Student: The target is the phenol 2-monooxygenase P0 subunit from Burkholderiales: MISPSATTGDALPDVDVTRKFVSRVERHDDGLVSFEFAIGWPELSVDLLLPEPAFMAFCDRHQVTRLEN

The starting binder is a nanobody, numbered sequentially along its chain: EVQLVESGGGLVQPGGSLRLSCAASGSIGRVLIAAWYRQAPGKGRELVAGITSSGRTKYADSVKGRFTISRDNAKNTLYLQMNSLRPEDTAVYYCAFVFFDLGTYDLTDYWGQGTLVTVSS

Predicted complex (target, then binder):
């Protein structure tokens, strides 16, 4: 198992080290949504592009924290 | 199925250096974010360093200037070069990779089993 929190009884991560962030959400004319995605530190981000239904499902499934912008 | 295997831990004197490796087995898609975490006995897990697919890096303040994260895409391997080690760096170090699958539009994250680093005279 890769995630030790599910099987080992480990303490919760300090300072949201596994929290997922979404920011800079932009919807485009072709039905795609661009955004930044990060884990742990909001500054450690990558750009992603998804069709809008997939973006909505992605955000819900991962319980992302939406950052301003 | 991806498994991550850390190596390079061990016992080292204060001021010494170690290089941790985290090799991914199997076919790994596009890695978006890779990171090193650590957990000292009796403490919570701490995010130490991270690197993105674009090469962006970030470090915990406690390790800046001493640790360097890097990635070799050809070998699917993540590294942590640890210099000027201190007793407070003693911990089990874990690597983590976050993948994005274009076929499913979803993330999968994998964690290693950990490698122990002990800094003691």
């Amino acid at each position: 198992m890769i995630s030790p929190s599910a099987t080992t009884g480990d303490a919760l991560p300090d300072v949201d080290v596994t929290r997922k962030f979404v920011s800079r959400v932009e919807r485009h004319d072709d039905g795609l949504v661009s955004f930044e995605f990060a884990i742990g530190w909001p500054e450690l981000s990558v750009d992603l592009l998804l069709p809008e239904p997939a973006f909505m499902a992605f955000c819900d499934r991962h319980q992302v924290t939406r950052l301003e912008n | 199925e991806v498994q991550l295997v850390e190596s390079g831990g061990g016992l080292v004197q204060p001021g010494g250096s170690l290089r941790l490796s985290c090799a991914a087995s199997g076919s790994i898609g596009r890695v978006l974010i890779a990171a090193w975490y650590r957990q000292a006995p009796g403490k919570g897990r701490e995010l130490v360093a991270g690197i993105t697919s674009s090469g962006r890096t970030k470090y915990a303040d406690s390790v800046k200037g001493r640790f360097t994260i890097s990635r070799d895409n050809a070998k699917n391997t993540l590294y942590l070069q640890m210099n000027s080690l201190r007793p407070e760096d003693t911990a089990v170090y874990y690597c983590a990779f976050v993948f994005f699958d274009l076929g499913t539009y979803d993330l999968t994250d994998y964690w290693g089993q950990g490698t122990l680093v002990t800094v003691s005279s």

How does it sit?

Tutor: Every structure and outcome here is a computed prediction, not a measurement. The binder's framework residues Tyr37, Leu47 and Ala60 cover target Val17, Gly40 and Trp41. CDR1 meets target Ala38, Val46 and Leu48, while CDR2 follows the target from Trp41 to Val46. CDR3 reaches across the target's strands to helical Ala54, Phe58, Arg61 and His62. This design is our first reference.

Student: Is p.Tyr105Val predicted to be the better binder?

Tutor: No, predicted comparable. In CDR3, tyrosine rests against target Leu50, Pro51 and Ala54. Valine only grazes Leu50 and Ala54, so the ring seems dispensable.

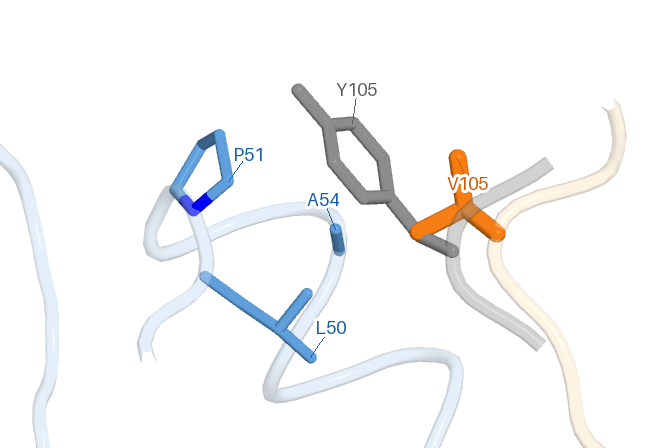
The p.Tyr105Val change, old side chain gray and new orange, with target Leu50, Pro51 and Ala54 in blue. Throughout, dashed lines are the polar contacts of just the one model drawn; a bond that most other predictions lack is treated as absent in the text.

Student: Can I order p.Ile33Val without losing binding?

Tutor: Yes, predicted binding holds steady. Shortening this CDR1 residue trades contact with target Ala38 for a brush with Leu44, and binder Arg56 loses its hydrogen bond to the target's Ser45 backbone.

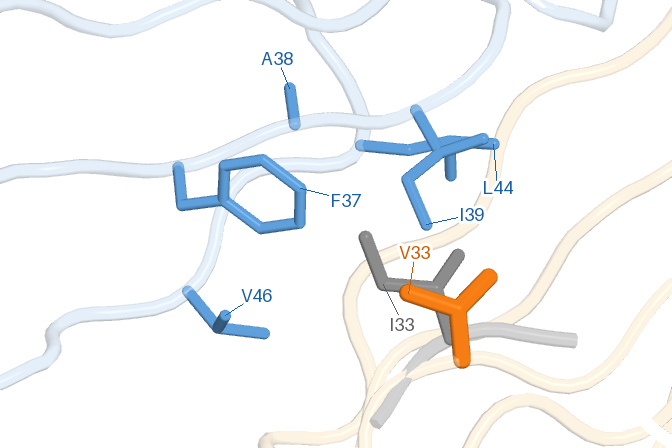
The p.Ile33Val change near target Ala38, Ile39 and Leu44.

Student: Is p.Tyr105Ser an improvement or a regression?

Tutor: Neither; it is predicted on par. Small, polar serine hardly reaches target Leu50, again suggesting that covering this hydrophobic patch adds little.

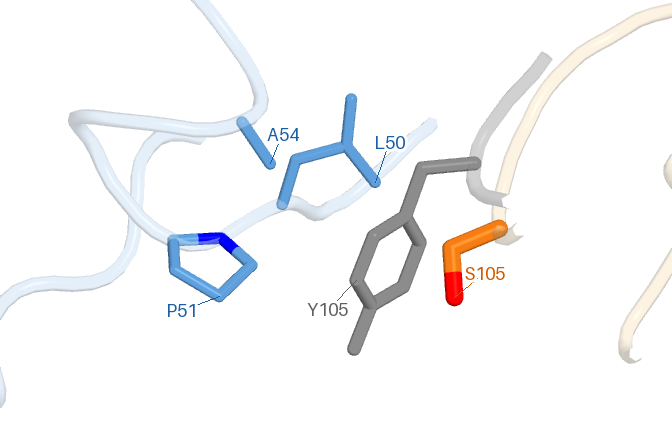
The p.Tyr105Ser change beside target Leu50, Pro51 and Ala54.

Student: Is p.Ile51Met predicted to bind better?

Tutor: No, about the same. Either side chain at this CDR2 position only skims target Leu44.

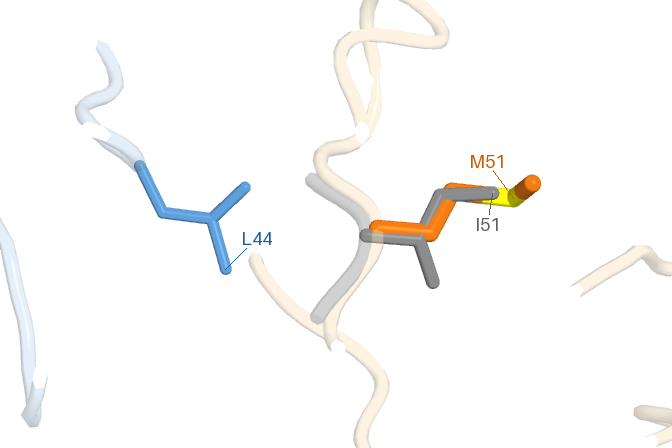
The p.Ile51Met change with target Leu44.

Student: Can I make p.Ile33Val/p.Asp106Gly and keep binding?

Tutor: Yes, binding is expected to hold. Valine again gives up target Ala38. Glycine removes CDR3's salt bridge to target Arg61 and hydrogen bond to His62, but binder Leu107's backbone now bonds to that histidine, perhaps compensating.

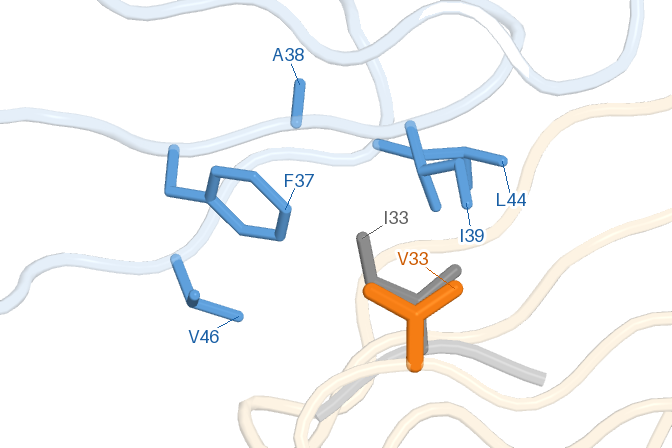
The p.Ile33Val change among target Phe37, Ala38 and Leu44.

Student: Is p.Leu107Ala a step forward or back?

Tutor: A predicted step forward, and the new reference. In CDR3, leucine touches target Lys20, Phe37, Phe58 and His62. Alanine keeps only Phe58, while binder Asp109 gains a salt bridge to target Lys20. Removing bulk may let those charges meet.

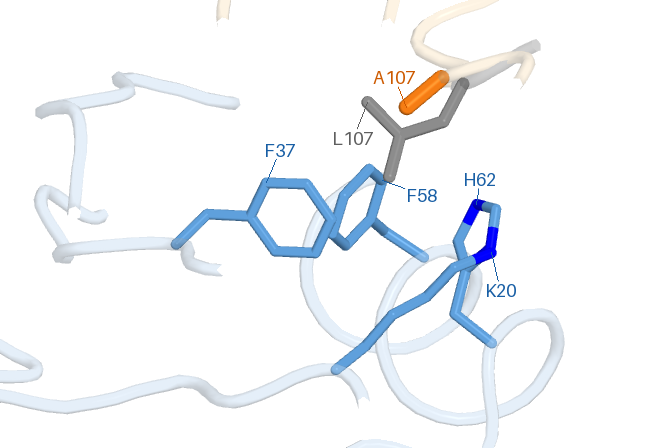
The p.Leu107Ala change among target Lys20, Phe37, Phe58 and His62.

Student: Is p.Val98Thr predicted to be the better binder?

Tutor: Yes, predicted better, so it becomes the reference. Both CDR3 side chains lean on target Ile39, and binder Leu32 gains contact with target Phe37. Threonine keeps valine's shape with a hydroxyl replacing a methyl, but no new hydrogen bond explains the gain.

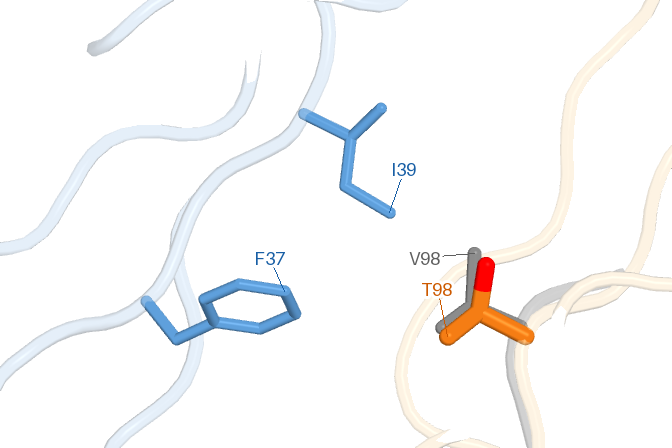
The p.Val98Thr change beside target Phe37 and Ile39.

Student: Can I order p.Phe99Ile/p.Tyr105Gln without sacrificing binding?

Tutor: Yes, predicted binding improves, and both changes enter the reference. Binder position 99 has no lasting target contact either way. Glutamine keeps target Pro51 and Ala54 but releases Leu50, and binder Ala107's backbone gains a hydrogen bond to target His62. Neither change can be credited alone.

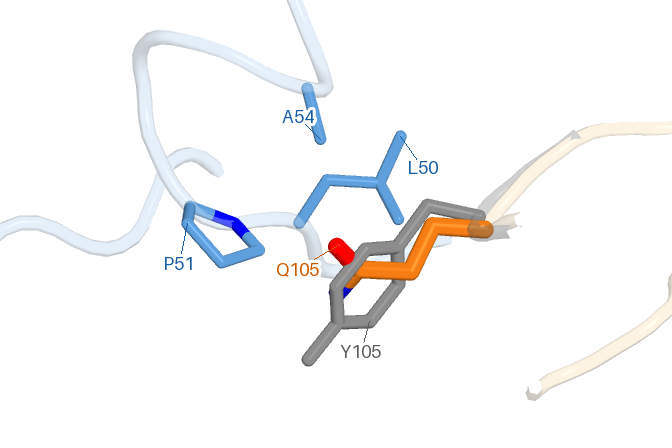
The p.Tyr105Gln change beside target Leu50, Pro51 and Ala54.

Student: Is p.Ala107Gln an improvement or a regression?

Tutor: A large predicted regression. Alanine bonds to target His62 through its backbone. Glutamine also bonds to His62 and presses against it, Phe37 and Phe58, while binder Ile33 loses target Ile39. Despite the added contacts, the longer side chain probably crowds this site.

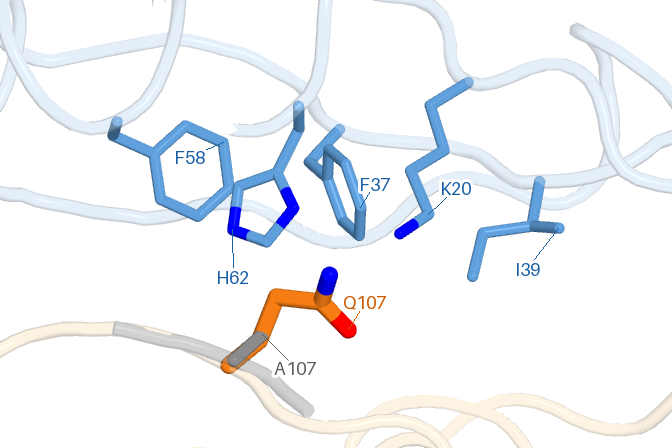
The p.Ala107Gln change among target Phe37, Phe58 and His62.

Student: Is p.Tyr59Leu predicted to beat the reference?

Tutor: No, it is comparable. This CDR2 position only grazes target Trp41 with either residue, and the contacts lost or gained nearby seem to matter little.

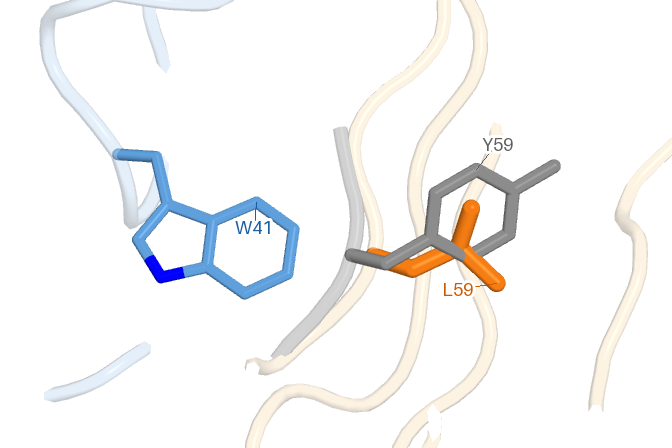
The p.Tyr59Leu change with target Trp41.

Student: Can I make p.Thr52Tyr and keep binding?

Tutor: No, predicted binding drops sharply. In CDR2, threonine nestles against target Leu44 and Val46. Tyrosine contacts Leu44 and Ser45 and hydrogen-bonds to the target backbone at Ile39 and Leu44. However, binder Ile33 loses target Leu44 and binder Ala60 loses target Trp41, suggesting that the ring wedges neighbouring surfaces apart.

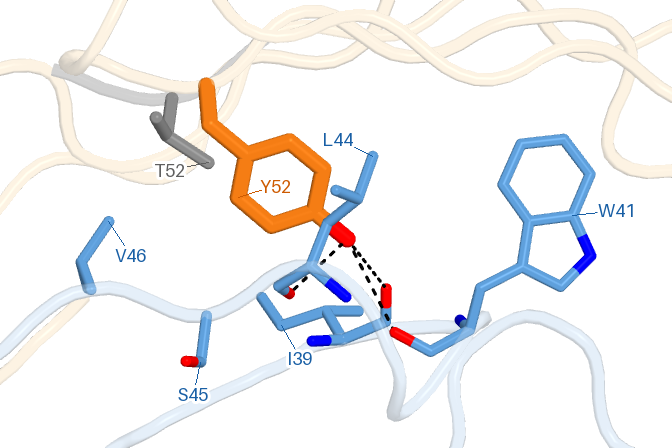
The p.Thr52Tyr change among target Ile39, Leu44, Ser45 and Val46.

Student: Does p.Ser53Gln help or hurt?

Tutor: Neither, by prediction. Though longer, glutamine makes the same glancing contact from CDR2 to target Val46.

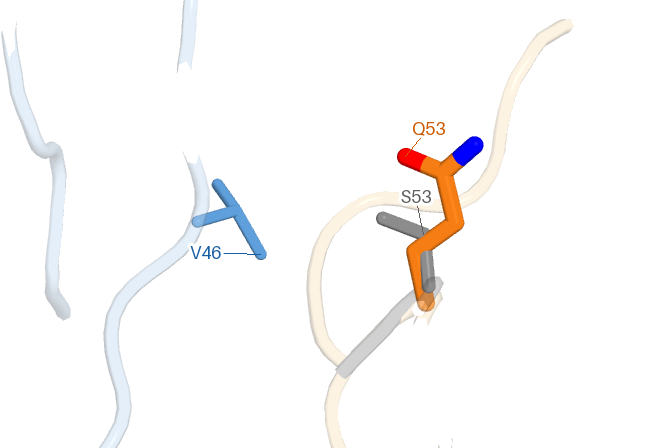
The p.Ser53Gln change with target Val46.

Student: Is p.Tyr59Met predicted to bind better?

Tutor: No, this candidate is on par. Flexible methionine, like tyrosine, scarcely reaches target Trp41.

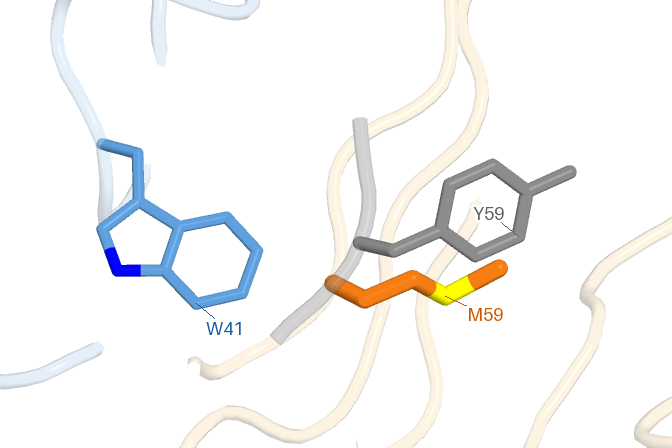
The p.Tyr59Met change with target Trp41.

Student: Can I order p.Lys58Tyr without losing binding?

Tutor: Yes, binding is expected to hold. This CDR2 lysine lies along target Trp41 and Glu43. Tyrosine keeps both, adding Leu44 and a hydrogen bond to Glu43's backbone, while binder Ile33 loses target Ala38.

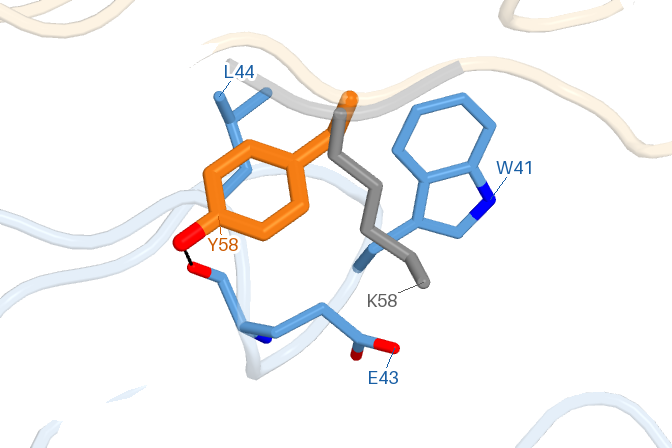
The p.Lys58Tyr change beside target Trp41, Glu43 and Leu44.

Student: Is p.Lys58Phe an improvement or a regression?

Tutor: Neither; it is predicted on par. Phenylalanine covers the same target residues as tyrosine without the hydrogen bond. Apparently neither that bond nor lysine's charge is essential.

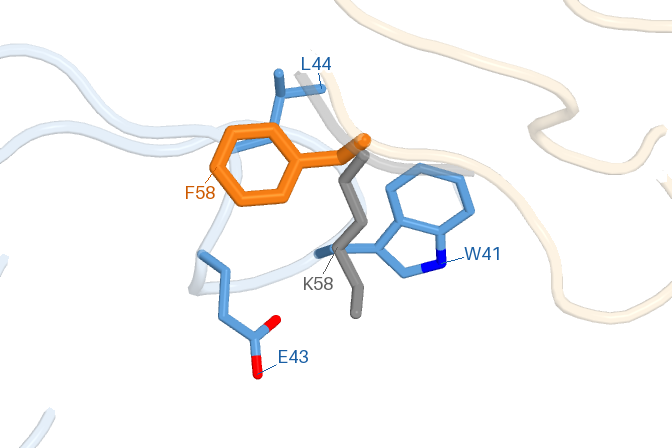
The p.Lys58Phe change beside target Trp41, Glu43 and Leu44.

Student: Is p.Asp106Glu/p.Ala107Arg predicted to be the better binder?

Tutor: No, predicted far worse. Glutamate keeps the salt bridge to target Arg61, but both hydrogen bonds to target His62 vanish, and the new arginine finds no stable partner. The binder moves, and its Gln105 leaves target Pro51 and Ala54. Bulk at 107 is a plausible cause, though this candidate cannot separate the changes.

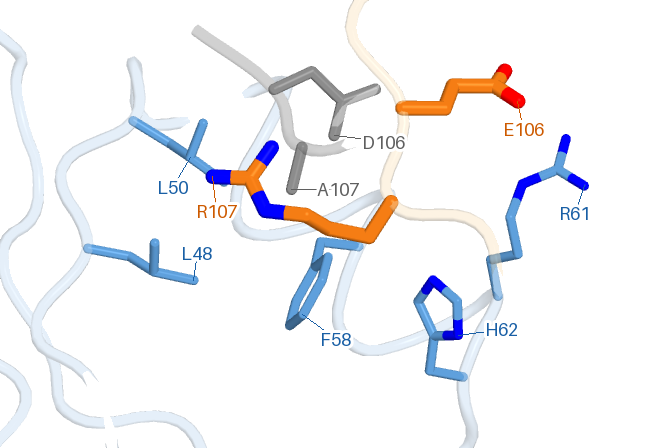
The p.Asp106Glu/p.Ala107Arg changes near target Phe58, Arg61 and His62.

Student: Can I make p.Tyr59Ile and keep binding?

Tutor: Yes, predicted binding stays level. Branched isoleucine also just brushes target Trp41, consistent with a peripheral position.

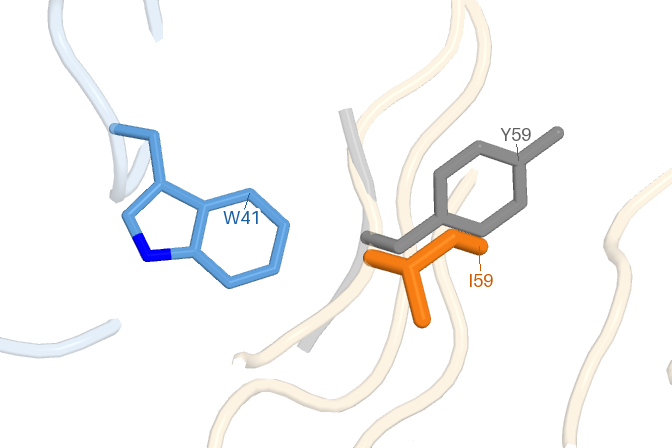
The p.Tyr59Ile change with target Trp41.

Student: Is p.Thr52Asn/p.Tyr59Leu a step forward or back?

Tutor: Neither, by prediction, so the reference stays. Asparagine keeps target Leu44, loses Val46 and bonds to Ser45's backbone, while leucine skims target Trp41. A compact polar residue seems to fit at 52.

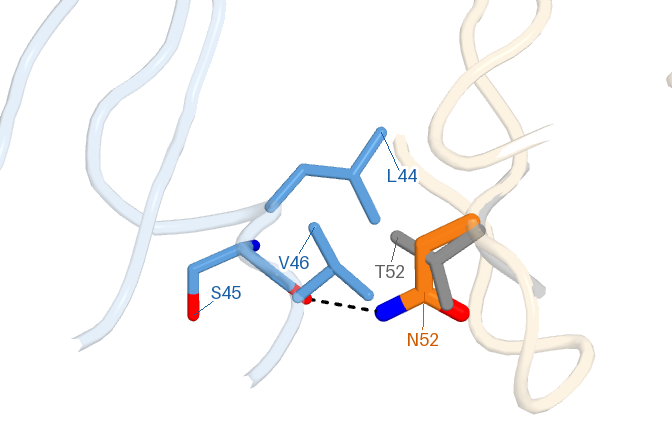
The p.Thr52Asn change beside target Leu44, Ser45 and Val46.

Student: Which design is best overall?

Tutor: The one carrying p.Val98Thr/p.Phe99Ile/p.Tyr105Gln/p.Leu107Ala. It is predicted to bind far better than the start, with a confidently modelled interface.

Its sequence is: EVQLVESGGGLVQPGGSLRLSCAASGSIGRVLIAAWYRQAPGKGRELVAGITSSGRTKYADSVKGRFTISRDNAKNTLYLQMNSLRPEDTAVYYCAFTIFDLGTQDATDYWGQGTLVTVSS

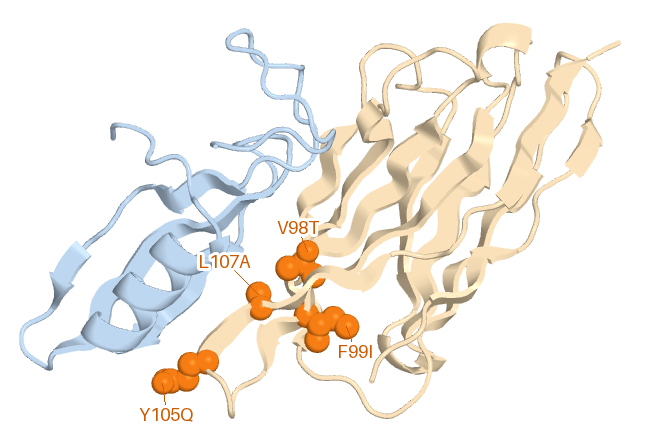
The final complex, target pale blue and binder pale orange, with side chains that differ from the start as orange spheres.

Student: What does this target want from a binder?

Tutor: The predictions favor broad hydrophobic contact with polar anchors. Binder Leu32, Ile33 and Phe100 cover the target's strands, while binder Tyr37, Leu47 and Ala60 hold target Val17 and Trp41. Of these, only position 33 is varied, and it tolerates valine.

In CDR3, they favor threonine at 98 against target Ile39, isoleucine at 99 together with glutamine at 105, and a small residue, alanine, at 107, its backbone bonded to target His62. Binder Asp109 and Asp106 pair with target Lys20 and Arg61 respectively, though the Arg61 bridge looks dispensable in the starting background. In CDR2, position 52 suits compact threonine or asparagine, 58 accepts lysine or an aromatic ring, and the changes at 51, 53 and 59 matter little.

Avoid long side chains at 107 and a bulky ring at 52: even where they add contacts, predicted binding falls.